# Side-chain changes in a minibinder against a YecA family protein

The binder covered a surface of a YecA family protein from Actinomycetota made up of a helix bearing acidic and nonpolar side chains, an adjacent hydrophobic patch of strands, and flanking loops. Nothing was measured in the laboratory: every structure and every effect was a computational prediction.

Target sequence: MPEQTSTEQSDALVAALIELEHHVGAGGWDQPARLFALVLSDELIAAEPELAAHLGIRGSADGHPPGALTAIEQENFRNAGVEEGAEPLPEEADLPAVLGRIAWPESVHGCALALERTFLPAGHEGQLPDDPEQAARFVAEHPQREELRLVVGVLRDGTQHAVARLVSQPDELLGGAELAPGVAEVLAATLS

Starting 64-residue binder: SSKVLLDLLKRRFGDLIEEMEEYRDENGRLEADIWWKSDEAFEKALAYFSDEDIRELLRRMFKR

Folding the sequences together gives this model.
């Protein structure tokens, strides 16, 4: 049934994002943005069996449900599609431009982005300056600022989800499809 | 333990769970005790995850 298939895709994405956030978290905080291709584990095993075996990837023959996703990091994605010798692109502030250069093969089922953000908790937002650059500096220097890691994922069928971990509450992981809609929109555009 | 993980387990495996008790420990950390309907039910849920730390978390929540 279409609803059950959609639920399976959503649950597979959520599971992949939970595991991906845990993987990224092993490297601690103060990490740059990291981009991941999401591929169906069974398709990766079928297409690249020696690689899958080397990486310990498990599929439906090993008891994993069909539709399980494997995340494959795209190291140096800031230079993807950039000509040899080109200077590095801007940092996190110009992420949409960097992602606009990304082209995914049809075999890639979706993608995910891990990034860190700062914000002010509720009750302190009224202190923000109107100017965006001044607001960013104000938040960055604010003693009540919160920091979090977002891991946002989207699939070609439009499924999306995000998980988040606060620096101040490292034992909890938050989740929701609406946690980072702007990031999800940018990621979805890379799959078009 | 996390709310997103517990919500996923309820959504995907609710028919295989006898009971789940969520609680906050002394440090405010979200924890859970999960009674699965059978060992086979637990193994099906465990197979859904590849990450060994996540799998160990599921084992710690497993109650008989």
């Amino acid at each position: 049934m279409p609803e059950q298939t959609s639920t399976e895709q959503s649950d597979a994405l959520v599971a992949a994002l939970i595991e991906l956030e845990h993987h990224v978290g092993a490297g601690g905080w103060d990490q740059p943005a990291r981009l991941f291709a999401l591929v169906l584990s069974d398709e990766l095993i079928a297409a690249e069996p020696e690689l899958a075996a080397h990486l310990g990837i498990r599929g439906s023959a090993d008891g994993h449900p069909p539709g399980a996703l494997t995340a494959i990091e795209q190291e140096n994605f800031r230079n993807a599609g950039v000509e040899e010798g080109a200077e590095p692109l801007p940092e996190e502030a110009d992420l949409p431009a960097v992602l606009g250069r990304i082209a995914w093969p049809e075999s890639v089922h979706g993608c995910a982005l891990a990034l860190e953000r700062t914000f002010l908790p509720a009750g302190h937002e009224g202190q923000l300056p109107d100017d965006p650059e001044q607001a960013a500096r104000f938040v960055a220097e604010h003693p009540q600022r919160e920091e979090l890691r977002l891991v946002v994922g989207v699939l070609r069928d439009g499924t999306q989800h995000a998980v988040a971990r606060l620096v101040s509450q490292p034992d909890e992981l938050l989740g929701g499809a609406e946690l980072a809609p702007g990031v999800a929109e940018v990621l979805a555009a890379t799959l078009s | 333990s996390s709310k997103v993980l517990l919500d996923l387990l309820k959504r995907r495996f609710g028919d295989l769970i006898e009971e789940m008790e969520e609680y906050r420990d002394e440090n405010g950390r979200l924890e859970a005790d999960i009674w699965w309907k059978s060992d086979e039910a637990f193994e099906k849920a465990l197979a859904y995850f590849s990450d060994e730390d996540i799998r160990e978390l599921l084992r710690r929540m497993f109650k008989r």

Each variant was made from, and compared with, the best design so far. Residues belong to the binder unless assigned to the target.

## V4→A and S50→A

V4, in the first helix, lay against target I18, V163, L173, L174 and G175; loop residue S50 hydrogen-bonded to target E19 and H64. Predicted affinity went down. A4 retained only target I18 and L173, and A50 lost the bond to target H64. Either loss may have outweighed new backbone bonds to target L173.

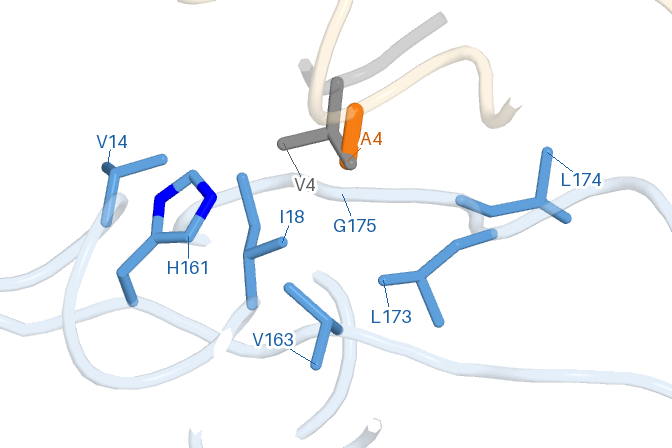
V4→A, with the old side chain gray, the new one orange, and target residues including I18, V163 and L173 blue. Throughout, dashed lines are the polar contacts of just the one model drawn; a bond that most other predictions lack is treated as absent in the text.

## G28→N and A47→G

G28, in the second strand, grazed target E172, while the backbone of A47, in the second helix, bonded to target H64. The variant showed a large loss in predicted affinity. It could not be placed reliably, perhaps because exchanging glycines disturbed the fold.

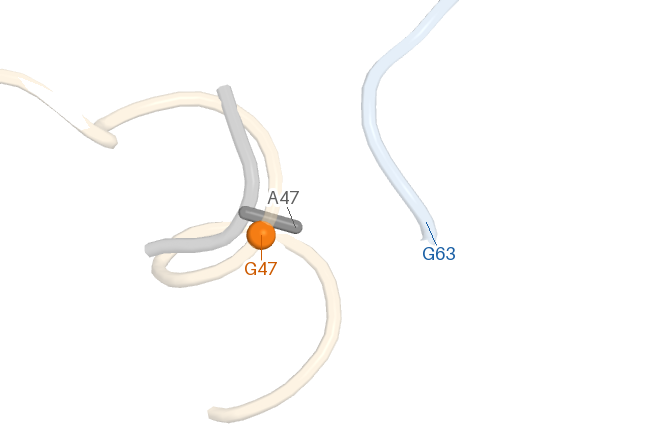
A47→G near target G63, overlaid on the earlier pose.

## R11→V and L30→V

R11, in the first helix, formed a salt bridge with target D11; strand residue L30 brushed target E172. Scoring suggested much poorer binding. No dependable complex emerged, though removing the charge pair was a plausible cause.

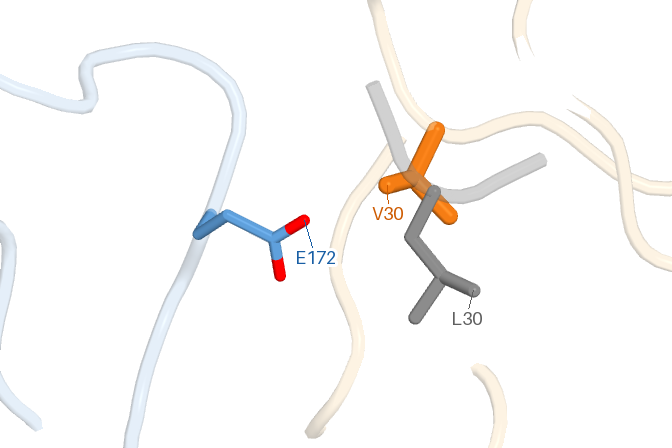
L30→V beside target E172.

## R29→Y and Y48→M

Strand residue R29 paired with target D171. Y48, in the second helix, rested on target D11, A15 and P65 and hydrogen-bonded to the target backbone. Predicted affinity fell sharply. The binding geometry was uncertain; losing either the charge or the phenolic ring could have been responsible.

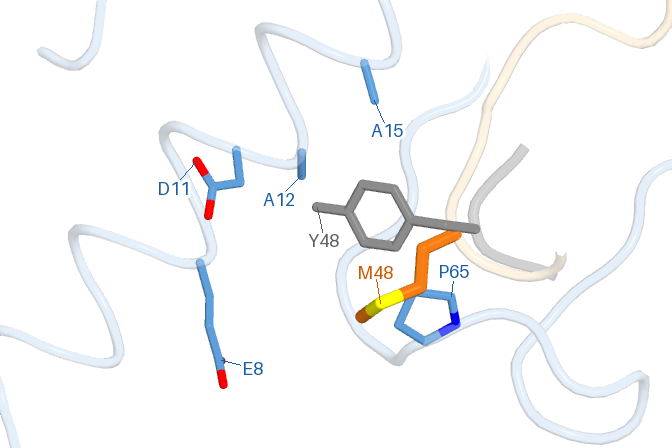
Y48→M near target D11, A15 and P65, overlaid on the earlier pose.

## N27→D and R55→K

Loop residue N27 had no consistent partner, and R55, in the third helix, sat near the like-charged target R58. The variant gained predicted affinity, and both changes were kept. D27 made no stable contact, K55 remained near target R58, and Y48 and D53 each shed a contact, so the interface offered no clear explanation.

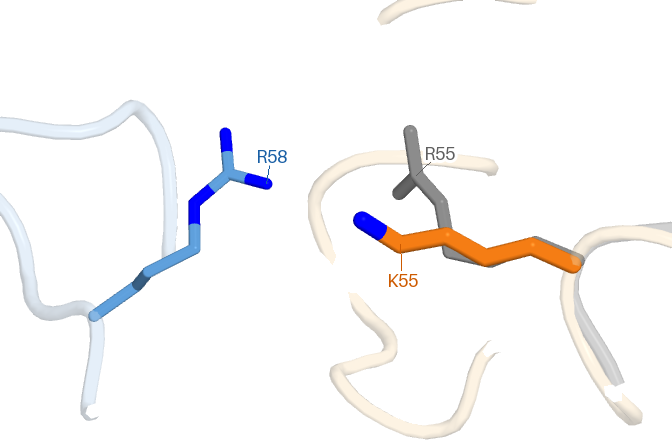
R55→K beside target R58.

## S2→F and K3→N

At the amino terminus, S2 leaned on target L173, which K3 only skimmed. Scoring suggested better binding, and both changes were carried forward. F2 and L30 now lay against target E172, while N3 stayed peripheral. The added packing may have helped, though neither change was tested alone.

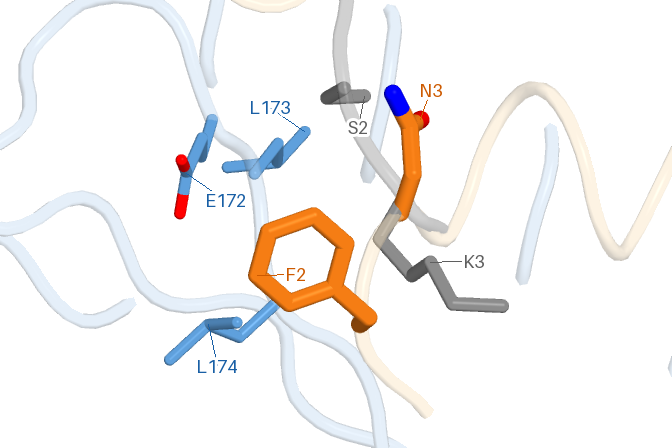
S2→F and K3→N near target E172, L173 and L174, with the old binder overlaid on the new pose.

## V4→T and Y48→W

V4 occupied the hydrophobic patch around target I18 and V163; Y48 covered target A15 and P65. Predicted affinity dropped steeply. With no trustworthy placement, a hydroxyl in a nonpolar site and an oversized ring were both possible reasons.

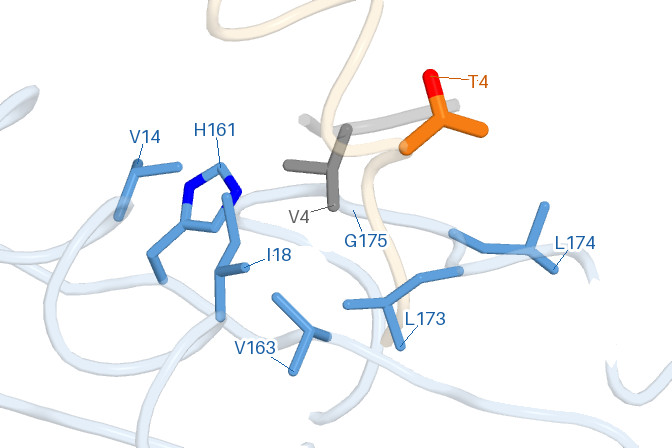
V4→T among target I18, V163 and L173, overlaid on the earlier pose.

## L5→I and I54→L

L5, in the first helix, touched target I18; I54, in the third, touched target E19 and H22. The computed result was a large loss in affinity. Yet I5 added target L173, and L54 added target I18 and a backbone bond to target H22. The contacts did not explain the loss, although altered branching might have strained helix packing.

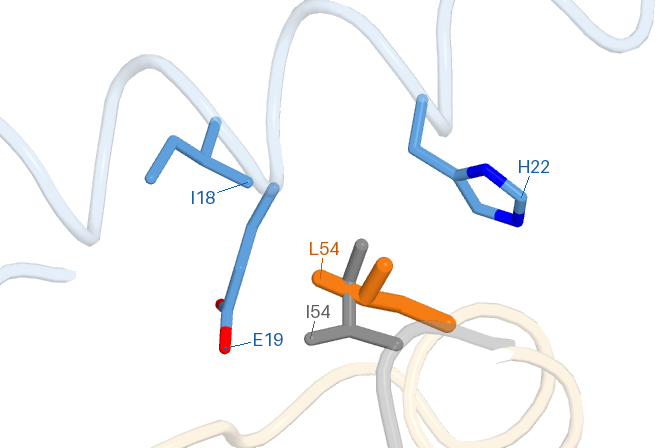
I54→L beside target I18, E19 and H22.

## R24→Y and R29→T

Strand residues R24 and R29 formed salt bridges with target E172 and D171, respectively. Scoring suggested poorer binding. Y24 scarcely reached its partner and T29 substituted a hydrogen bond, implying that this acidic loop preferred positive charge.

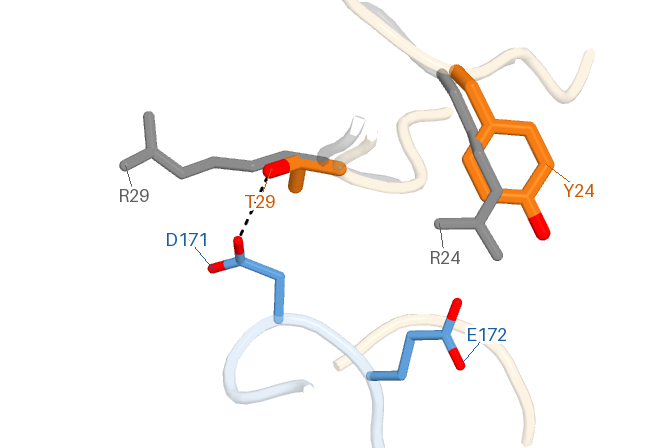
R24→Y and R29→T near target D171 and E172.

## V4→I and S50→L

V4 sat in the target's hydrophobic patch, and the S50 backbone bonded to target E19. Predicted affinity declined. Existing contacts survived, with I4 also reaching target V14 and L50 reaching target H64. The extra bulk may have fitted poorly at either site.

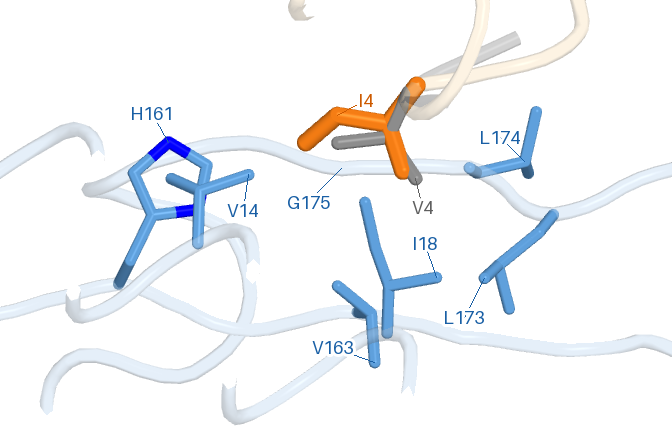
V4→I among target V14, I18, V163 and L173.

## R12→A and S50→N

R12, in the first helix, lay against target D11, while S50 held target E19 through its backbone. The variant lost predicted affinity. A12 largely withdrew from target D11, a possible cause, whereas N50 kept the backbone bond. New contacts with target G63 and H22 apparently did not compensate.

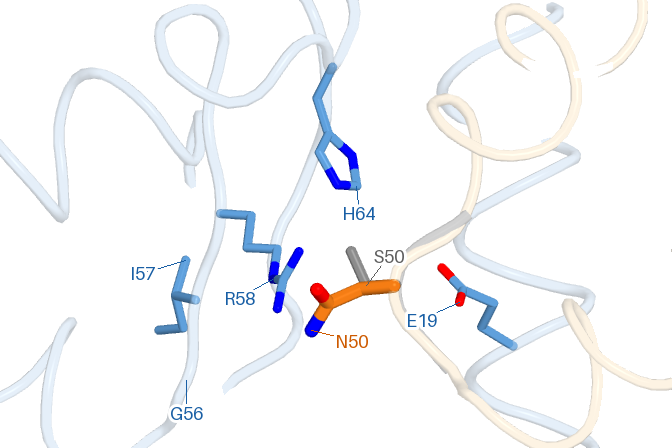
S50→N near target E19, R58 and H64.

## L8→I and L57→F

L8, in the first helix, nestled against target D11, V14 and A15; L57, in the third, had no lasting target contact. Scoring suggested far weaker binding. The complex was poorly defined; branching at position 8 or bulk at 57 may have disrupted packing.

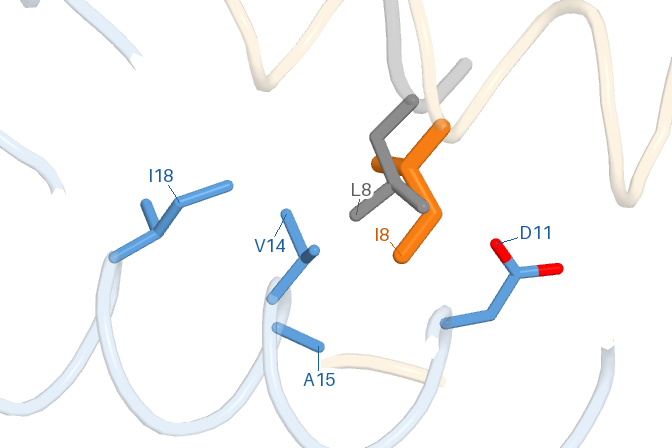
L8→I near target D11, V14, A15 and I18.

## R11→A and R24→G

R11 and R24 made salt bridges with target D11 and E172, respectively. Predicted affinity went down markedly. Neither replacement engaged the target, and L30 left target E172, although Y48 regained bonds to the target backbone. The missing charge pairs were the likely cause.

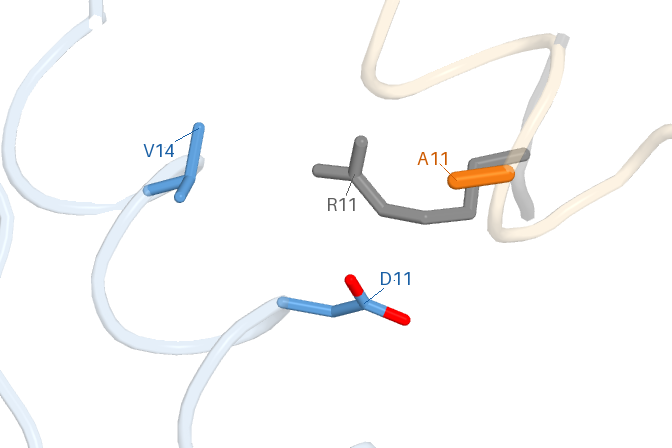
R11→A near target D11 and V14.

## A47→Q and D51→H

The A47 backbone bonded to target H64; loop residue D51 lay against target E19 and bonded to it through the backbone. The variant showed a gain in predicted affinity, and both changes were retained. Those bonds persisted, H51 reached target H23, and I54 reached target I18. Removing an acid beside target E19 plausibly eased repulsion, though Q47 may also have contributed.

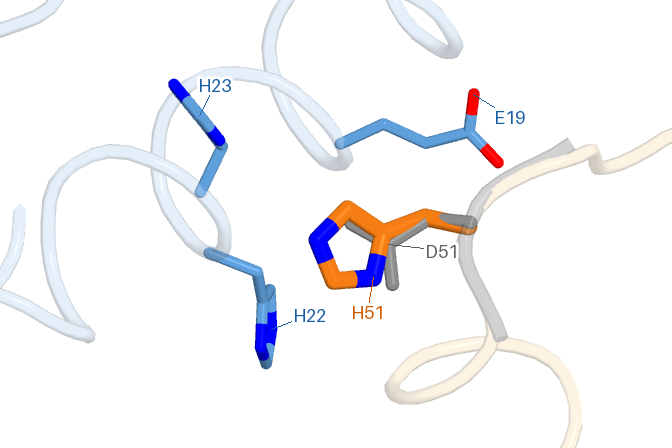
D51→H beside target E19, H22 and H23.

## L30→Y and Y48→L

L30 contacted target E172, and Y48 spanned target A15 and P65. Scoring suggested poorer binding. Y30 added target D171 and Q47 added target G63, but L48 lost target A15, hinting that tyrosine's shape suited that site better.

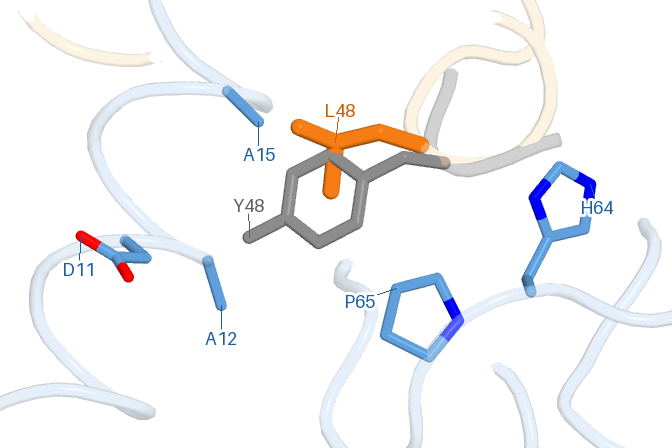
Y48→L near target A15, H64 and P65.

## F49→S and D53→A

Loop residue F49 covered target A15 and E19; D53, in the third helix, hardly met target H22. Predicted affinity fell heavily. No reliable arrangement was found, and losing the aromatic ring seemed the likelier cause.

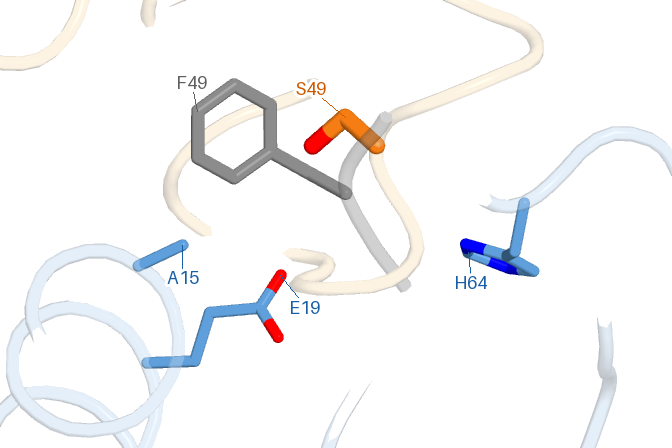
F49→S near target A15, E19 and H64, overlaid on the earlier pose.

## The final design: S2→F, K3→N, N27→D, A47→Q, D51→H and R55→K

The best design overall carried these six changes. Its interface was modelled with confidence, and it was predicted to bind far better than the starting design.

Final sequence: SFNVLLDLLKRRFGDLIEEMEEYRDEDGRLEADIWWKSDEAFEKALQYFSHEDIKELLRRMFKR

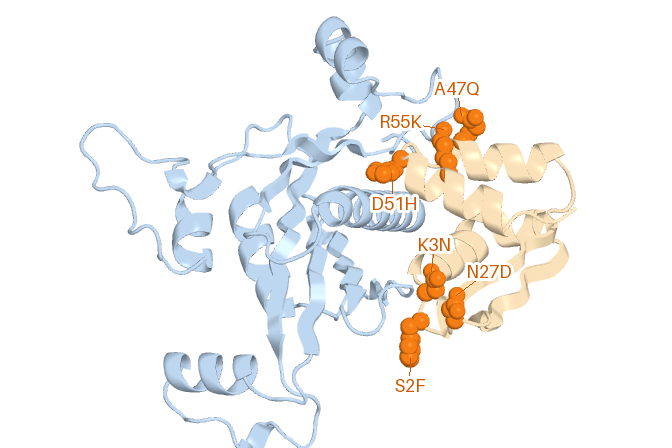
The final complex, with the target pale blue, the binder pale orange and the changed side chains as orange spheres.

Because changes came in pairs, single-position preferences remained inferences. The predictions favored a closely fitted nonpolar center: V4 in the patch around target I18, V163 and L173, with L5, L8 and I54 along the target helix and the rings of Y48 and F49 beside target A15. Around it they favored arginines at 11 and 12 facing target D11, and at 24 and 29 near target E172 and D171, although the latter two salt bridges were absent from the final model. They also favored serine at 50 and histidine over aspartate at 51 beside target E19, and possibly phenylalanine at 2.

The predictions argued against removing those arginines, replacing Y48, F49 or S50, or altering the size, polarity or branching of the central aliphatic residues, even where a replacement touched more of the target.